# Editing a minibinder against a LysR substrate-binding domain-containing protein

The target is a LysR substrate-binding domain-containing protein.

Target sequence: MLPDPWAQDTVARFERATGTTVSLIRTDDALAAVQQGRVNIAVVRGQVTSTAVRVVHLFNESRVAVCSVHSRLARRSELDWAQVPQWPLVVNVSSGTTGPWSWPPGEGPRTVVETSNFDEWIESVAADRGIGVIPDVAVRRNIHPGVRFIALNGAPQSEVSLAFLPRARNAELRRFVEAAVASAAECDS

Starting minibinder: SDWVLPQLYISVQRSDDGSRPIVRIQARLERSDGREYLADEELPASEFEEHGFDIIDERIDAVRAAN

Here is the predicted structure of the unmutated complex.
Amino acid sequence: MLPDPWAQDTVARFERATGTTVSLIRTDDALAAVQQGRVNIAVVRGQVTSTAVRVVHLFNESRVAVCSVHSRLARRSELDWAQVPQWPLVVNVSSGTTGPWSWPPGEGPRTVVETSNFDEWIESVAADRGIGVIPDVAVRRNIHPGVRFIALNGAPQSEVSLAFLPRARNAELRRFVEAAVASAAECDS
Amino acid sequence: SDWVLPQLYISVQRSDDGSRPIVRIQARLERSDGREYLADEELPASEFEEHGFDIIDERIDAVRAAN
């Protein structure tokens, strides 16, 4: 799920500058897609630990909680970050930025429901298997009719970065990174 | 050549007083014999917009030429 308005602005800047159309591909493991050559560049969230890619940090995002419409949590307007571990946590192990590691040792969730991709993750949350945590851009996207969003107080922000192979030297990749940086610099809110 | 592929970290930030966007470039340049050179530089985001990746390449080349 790409950040807005940054993603649309970046694509517009790049296409105006180059006349080249961007091909957008959704994948559950964006770093693997870059390393396998399936995409030229990926938007990644969270800390990138791979040394095989070059990373450009763009900005930080806020997070929100997600629950089933059938959950008792669905009636709440807000939830403290420290309270999230009181519920089972649904985790996307491929690309999720939130898991048991997101809280201090001994303060994390006692129950973790692991899922392998976004589609499994959102269906598990909708089925009331636990609470999810997702970037706040999801609030604007109507990602699933069976879930509700709950504001999180005190949640740490998530890093948003670009990742690409360091040997990639083509002019179009460089132009895209430049457009992305320019858009990020302008979108300072 | 005598240089390993550079490790670069590039980030969009704000200046210390919050007034202007900047690009921060952190680099580790390593020779094949293990000697390393660290760089941590900032430039106005408008300068990166004007010159693109070429400005990063030029600064790396300058470090390599001096060492």

All structures and binding outcomes here are computed predictions, and none has been measured in an experiment.

## The binder's strands and the helix beside them

Round 1. Is the I10M+F48L variant a stronger binder than the starting design?

Prediction: No, weaker. At the start, I10 in the binder's first strand rests against target V56 and makes a backbone hydrogen bond with target H57. F48, in the binder's helix, lies against E178 and V181 of a target helix. The variant cannot be placed reliably on the target. Both replacements are hydrophobic, so shape may be the problem, though neither edit can be singled out. The starting design remains the template, the best design so far, on which the next edits are made.

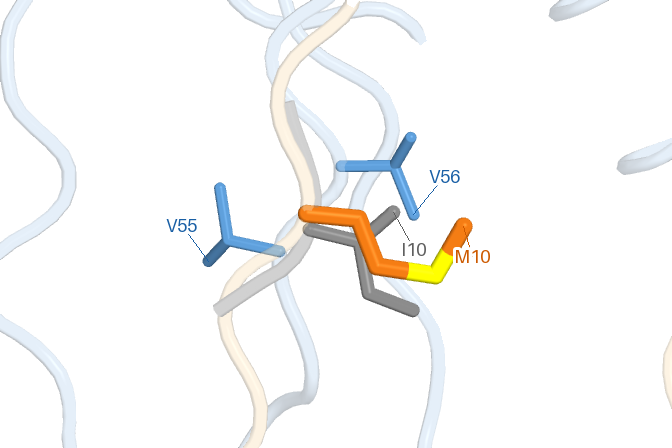
I10M near target V55 and V56, with the old side chain in gray, the new one in orange and target residues in blue. These views use one predicted model apiece and draw its polar contacts as dashes; only those that persist from model to model count as bonds in the text.

Round 2. Is binding to the target enhanced by A39V?

Prediction: Yes, enhanced. Position 39 lies in the binder's third strand, where neither alanine nor valine keeps a steady contact with the target. Elsewhere, binder S11 loses its packing against target H57. The contacts do not explain the gain, although valine suits strands and may steady the binder's sheet. A39V joins the template.

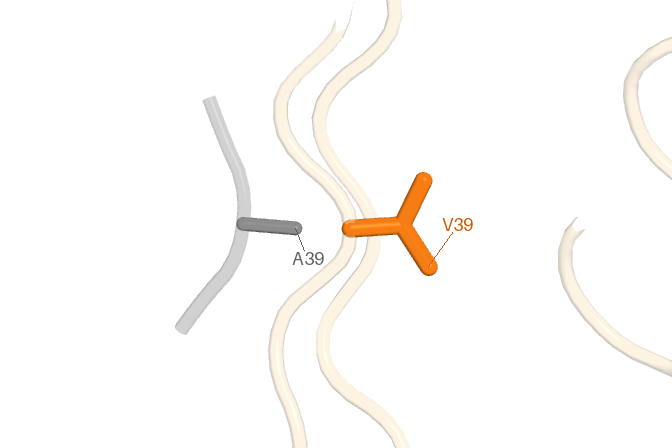
A39V, with no target residue close enough to be drawn.

Round 3. What does F48Y do to binding?

Prediction: It greatly reduces it. Binder F48 sits against target E178 and V181, whereas the tyrosine variant has no dependable binding position. The only addition is a hydroxyl, which suggests that the site lacks room for it or cannot satisfy a buried polar group. The template keeps F48.

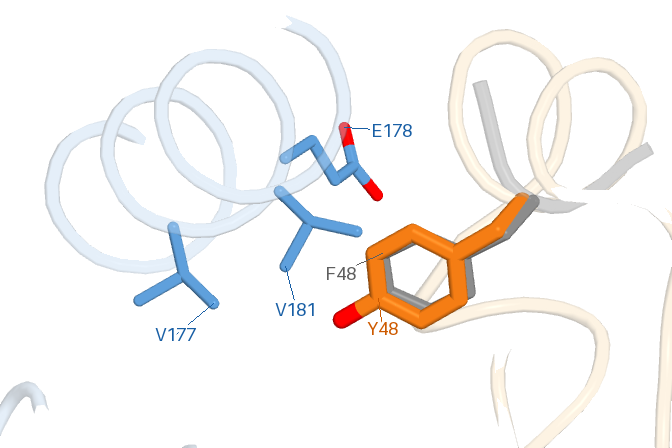
F48Y beside target V177, E178 and V181.

## The binder's helix and the target's C-terminal helix

Round 4. Does E49K+F53V raise binding?

Prediction: It doesn't; it lowers it. In the template's helix, E49 forms a salt bridge with target R13 and touches target A182. Binder F53 covers target R174, V177 and E178, with a backbone hydrogen bond to E178. The variant's placement is uncertain. Lysine would put a positive charge near an arginine, and valine would fill less space than the ring, so either could be responsible. Neither is kept.

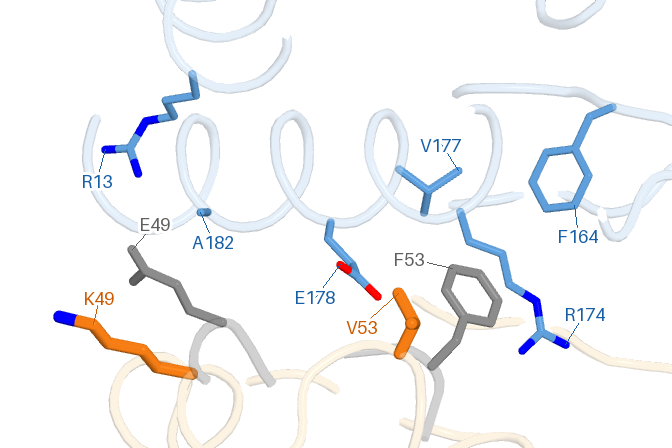
E49K+F53V laid onto the template's pose, with target R13, F164, R174, V177, E178 and A182.

Round 5. Is S11L+D57Q tolerated without loss of affinity?

Prediction: No, much affinity is lost. S11, in the binder's first strand, only grazes target H57, while D57 in the binder's helix forms salt bridges with target R169 and R174. No reliable complex emerges for the variant. Removing the negative charge beside those arginines is a plausible cause, but the bulkier leucine may contribute. The template is unchanged.

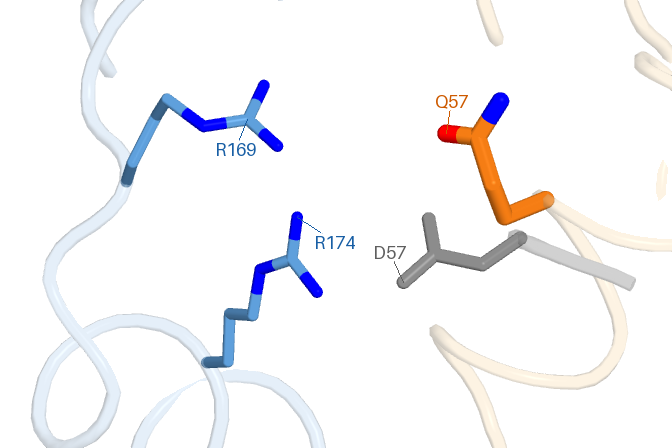
D57Q beside target R169 and R174.

Round 6. Is the L8A+F53Y variant a stronger binder than the template?

Prediction: No, weaker. L8, in the binder's first strand, leans on target R54, and binder F53 meets target R174, V177 and E178. With both edited, it is unclear where the binder sits. Alanine offers less surface to the arginine's hydrocarbon stem, and tyrosine adds a polar tip to a packed ring. Either may cost binding, and both are dropped.

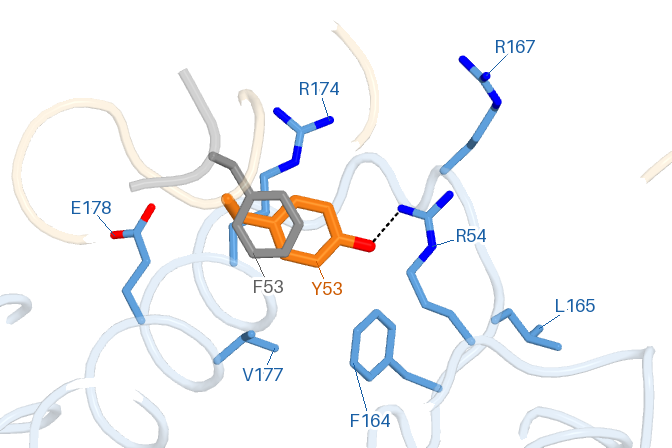
F53Y among target residues including F164, R174, V177 and E178.

Round 7. Is binding to the target enhanced by A45V+D54E?

Prediction: Yes, enhanced. Both positions are in the binder's helix. A45 only brushes target A185, whereas V45 sits against both A182 and A185. Binder position 54 has no steady target contact before or after.

Elsewhere, binder S11 regains target H57, binder V23 reaches target V181, and binder E49 gains a backbone hydrogen bond to target R175, while binder V12 loses target A184. Valine probably fills space over the target's small alanines, although its effect is not separated from that of D54E. Both edits join A39V in the template.

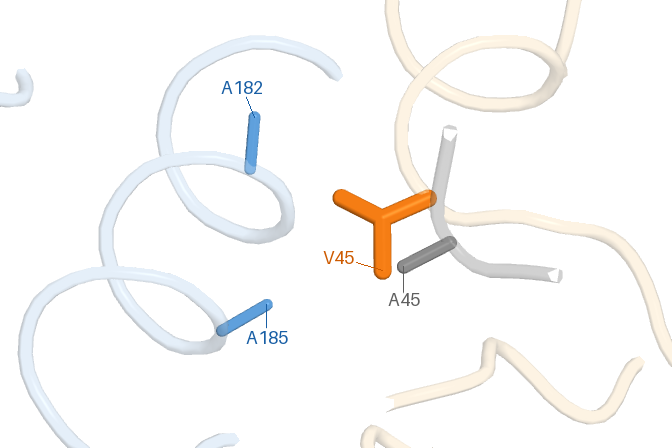
A45V beside target A182 and A185.

## The paired strands and their surroundings

Round 8. What is the consequence of L8P for binding?

Prediction: Sharply reduced binding. Binder L8 lies along target R54, near where the binder's first strand pairs with a target strand. The proline variant finds no convincing position. Proline has no backbone NH and restricts the chain's angles, so it probably distorts the strand as well as removing leucine's contact. L8 stays.

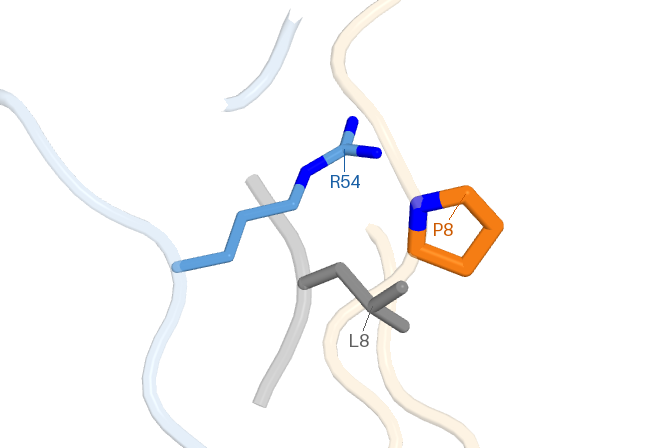
L8P laid onto the template's pose, beside target R54.

Round 9. Does Y9D+Q26R raise binding?

Prediction: It doesn't; it lowers it greatly. Binder Y9 rests on target V55, but D9 holds no steady target contact, and the binder adopts a different pose. Position 26, in the binder's second strand, has no lasting contact as either glutamine or arginine. Losing the ring against V55 may unsettle the first strand, though this round cannot separate the edits. The template stays as it is.

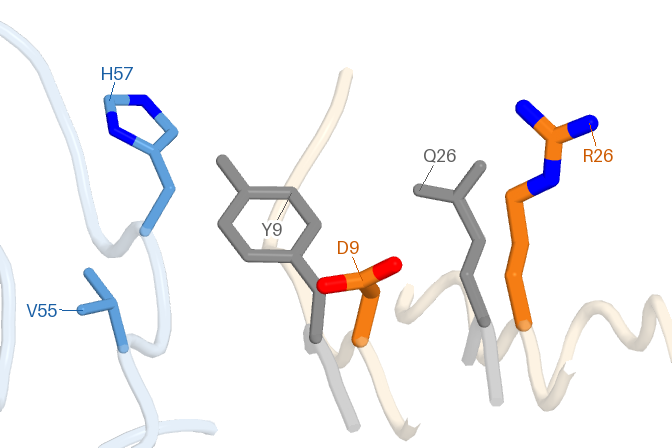
Y9D+Q26R, with target V55 and H57.

Round 10. Is L8P+V12I tolerated without loss of affinity?

Prediction: No, affinity falls steeply. In the template, L8 contacts target R54, while V12 makes a backbone hydrogen bond with target H57 and nestles among target L58, V181 and A185. The variant has no trustworthy placement. L8P alone causes a large predicted loss, so this result says little about isoleucine at position 12. The pair is set aside.

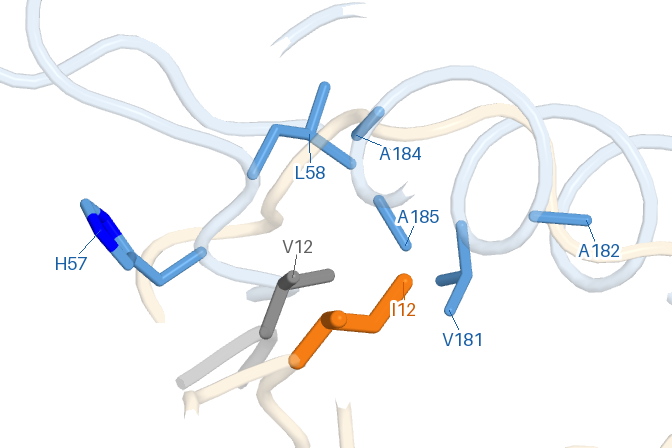
V12I laid onto the template's pose, with target H57, L58, V181, A182, A184 and A185.

Round 11. Is the I10P+V45L variant a stronger binder than the template?

Prediction: No, far weaker. Binder I10 pairs through backbone hydrogen bonds with target V55 and H57 and touches target V56. Binder V45 covers target A182 and A185. The variant cannot be positioned with confidence. Proline lacks the NH used in strand pairing, making it the likelier culprit, but leucine might also crowd the target helix. Neither edit is carried forward.

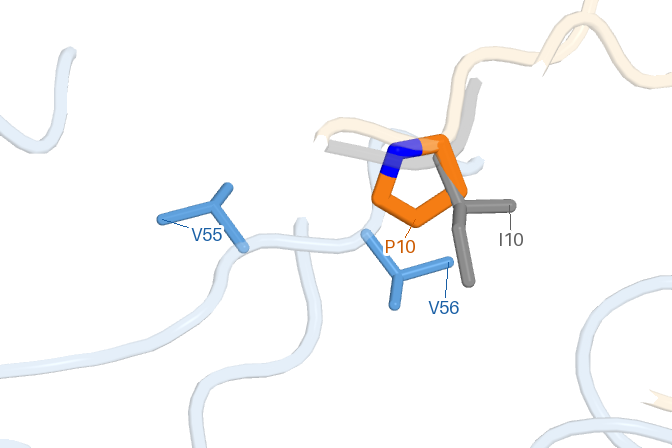
I10P laid onto the template's pose, beside target V55 and V56.

Round 12. Is binding to the target enhanced by P21Y?

Prediction: No, greatly diminished. P21, in the binder's second strand, touches target A185. Tyrosine does too, but binder V12 loses its own contact with that alanine. The large ring may disturb neighbouring packing, or proline may help shape the strand; the small change in contacts hardly explains so large a loss. The template keeps P21.

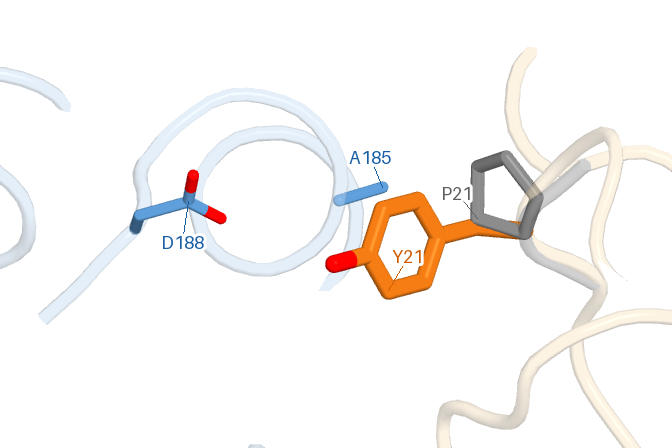
P21Y beside target A185 and D188.

Round 13. How does L8I+E49S affect binding?

Prediction: It reduces it severely. At binder position 8, isoleucine keeps leucine's contact with target R54. Binder E49 has a salt bridge with target R13, a backbone hydrogen bond to target R175 and packing against target A182, whereas S49 merely skims target E178 and A182. Binder V23 also loses target V181, and binder V45 loses target A182. These changes point toward E49S, although no variant isolates it. Both edits are discarded.

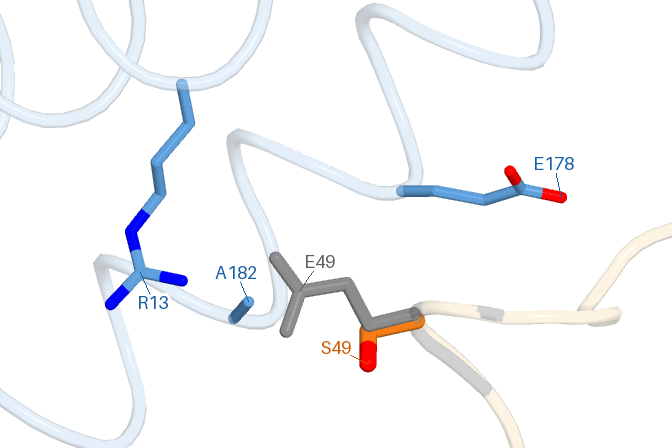
E49S with target R13, E178 and A182.

Round 14. Does Y9D on its own raise binding?

Prediction: It doesn't; it lowers it sharply. Binder Y9's contact with target V55 disappears, the pose shifts, and binder I10 loses its backbone hydrogen bond with V55. Aspartate is short, charged and poorly suited to strands, so it may loosen the pairing on this template. Y9D could therefore account for round 9 without Q26R. The template is unchanged.

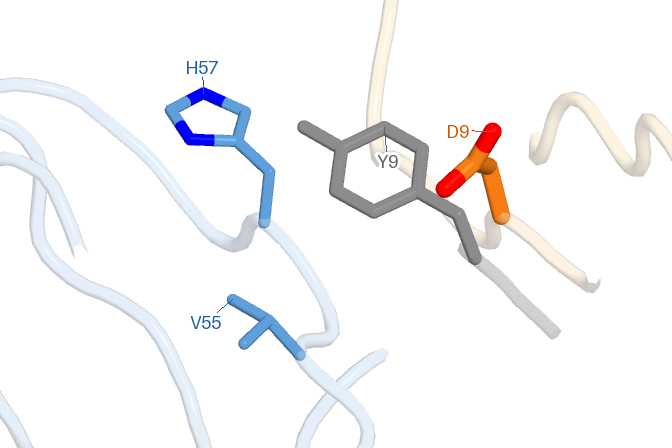
Y9D beside target V55 and H57.

Round 15. Is Y9D+V12I tolerated without loss of affinity?

Prediction: Yes, and affinity even improves. Binder D9 again loses tyrosine's contact with target V55. Binder I12 keeps valine's contacts with target L58, V181 and A185 and adds A184, while binder V45 reaches target E186. Strand pairing recedes, however: binder positions 10 and 12 lose their backbone hydrogen bonds with the target strand, and binder S11 leaves target H57.

Only V12I separates this variant from that of round 14, so it accounts for the reversal. Its extra carbon may fill the hydrophobic patch between the target's strand and helix, allowing a fit that depends less on backbone pairing. Whether D9 helps that fit or is merely tolerated is unknown. Both edits enter the template.

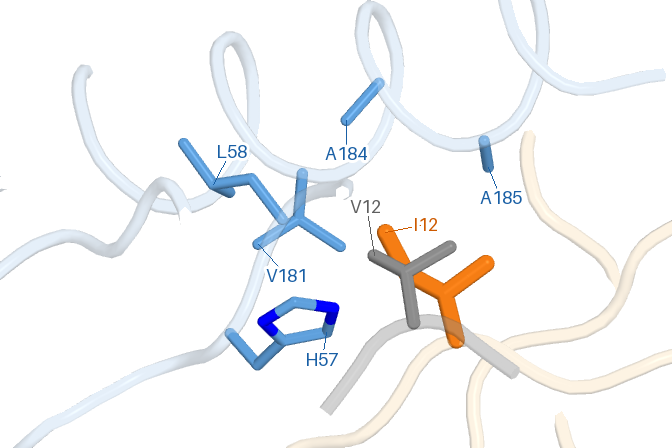
V12I among target H57, L58, V181, A184 and A185.

Round 16. Is the L8P+S46R variant a stronger binder than the template?

Prediction: No, far weaker. Binder L8 still lies against target R54, and S46 in the binder's helix has no steady target contact. As with every variant containing L8P, no reliable binding position emerges. Strand distortion is again the likely cause, though an effect of S46R cannot be excluded. Neither edit is kept.

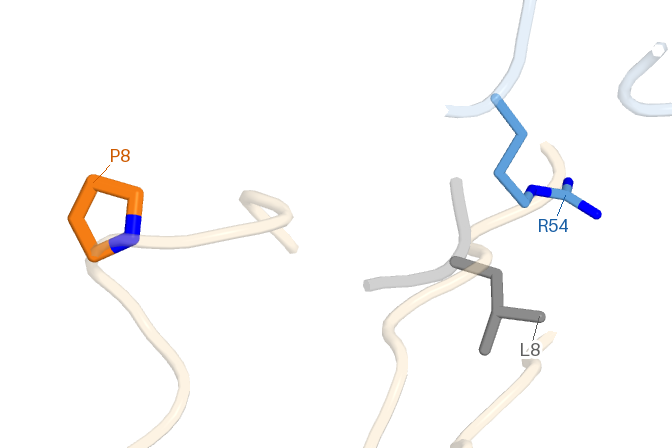
L8P overlaid on the template's pose, next to target R54.

## The whole interface

The best design comes from round 15 and carries Y9D+V12I+A39V+A45V+D54E. It is predicted to bind far better than the starting design, and its interface is modelled with confidence.

Final sequence: SDWVLPQLDISIQRSDDGSRPIVRIQARLERSDGREYLVDEELPVSEFEEHGFEIIDERIDAVRAAN

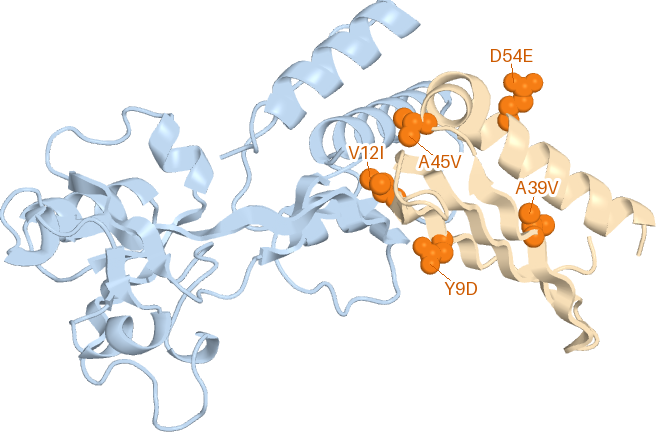
The final complex, with the target in pale blue, the binder in pale orange and the side chains that differ from the start as orange spheres.

What does this target want from a binder?

The predictions favor closely fitted hydrophobic side chains over target L58, V181, A182, A184 and A185. Binder I12 and V45 cover this patch, supported by P21 and V23. Along the target strand, binder L8 and I10 supply aliphatic contacts with R54 and V56. Along the target helix, phenylalanines at binder positions 48 and 53 together cover R174, V177, E178 and V181.

Around this packing, the predictions favor acidic side chains facing arginines: binder E49 for target R13, and binder D57 for target R169 and R174. The evidence for these, as for positions 10, 45 and 53, comes from paired edits. Valine is also favored at binder position 39, despite having no steady target contact.

The predictions argue against proline in the binder's first strand, tyrosine at positions 21 or 48 and, less certainly, removing either of those acidic side chains. They also favor judging positions 9 and 12 together: aspartate at 9 is costly alongside V12, yet belongs to the best predicted design alongside I12.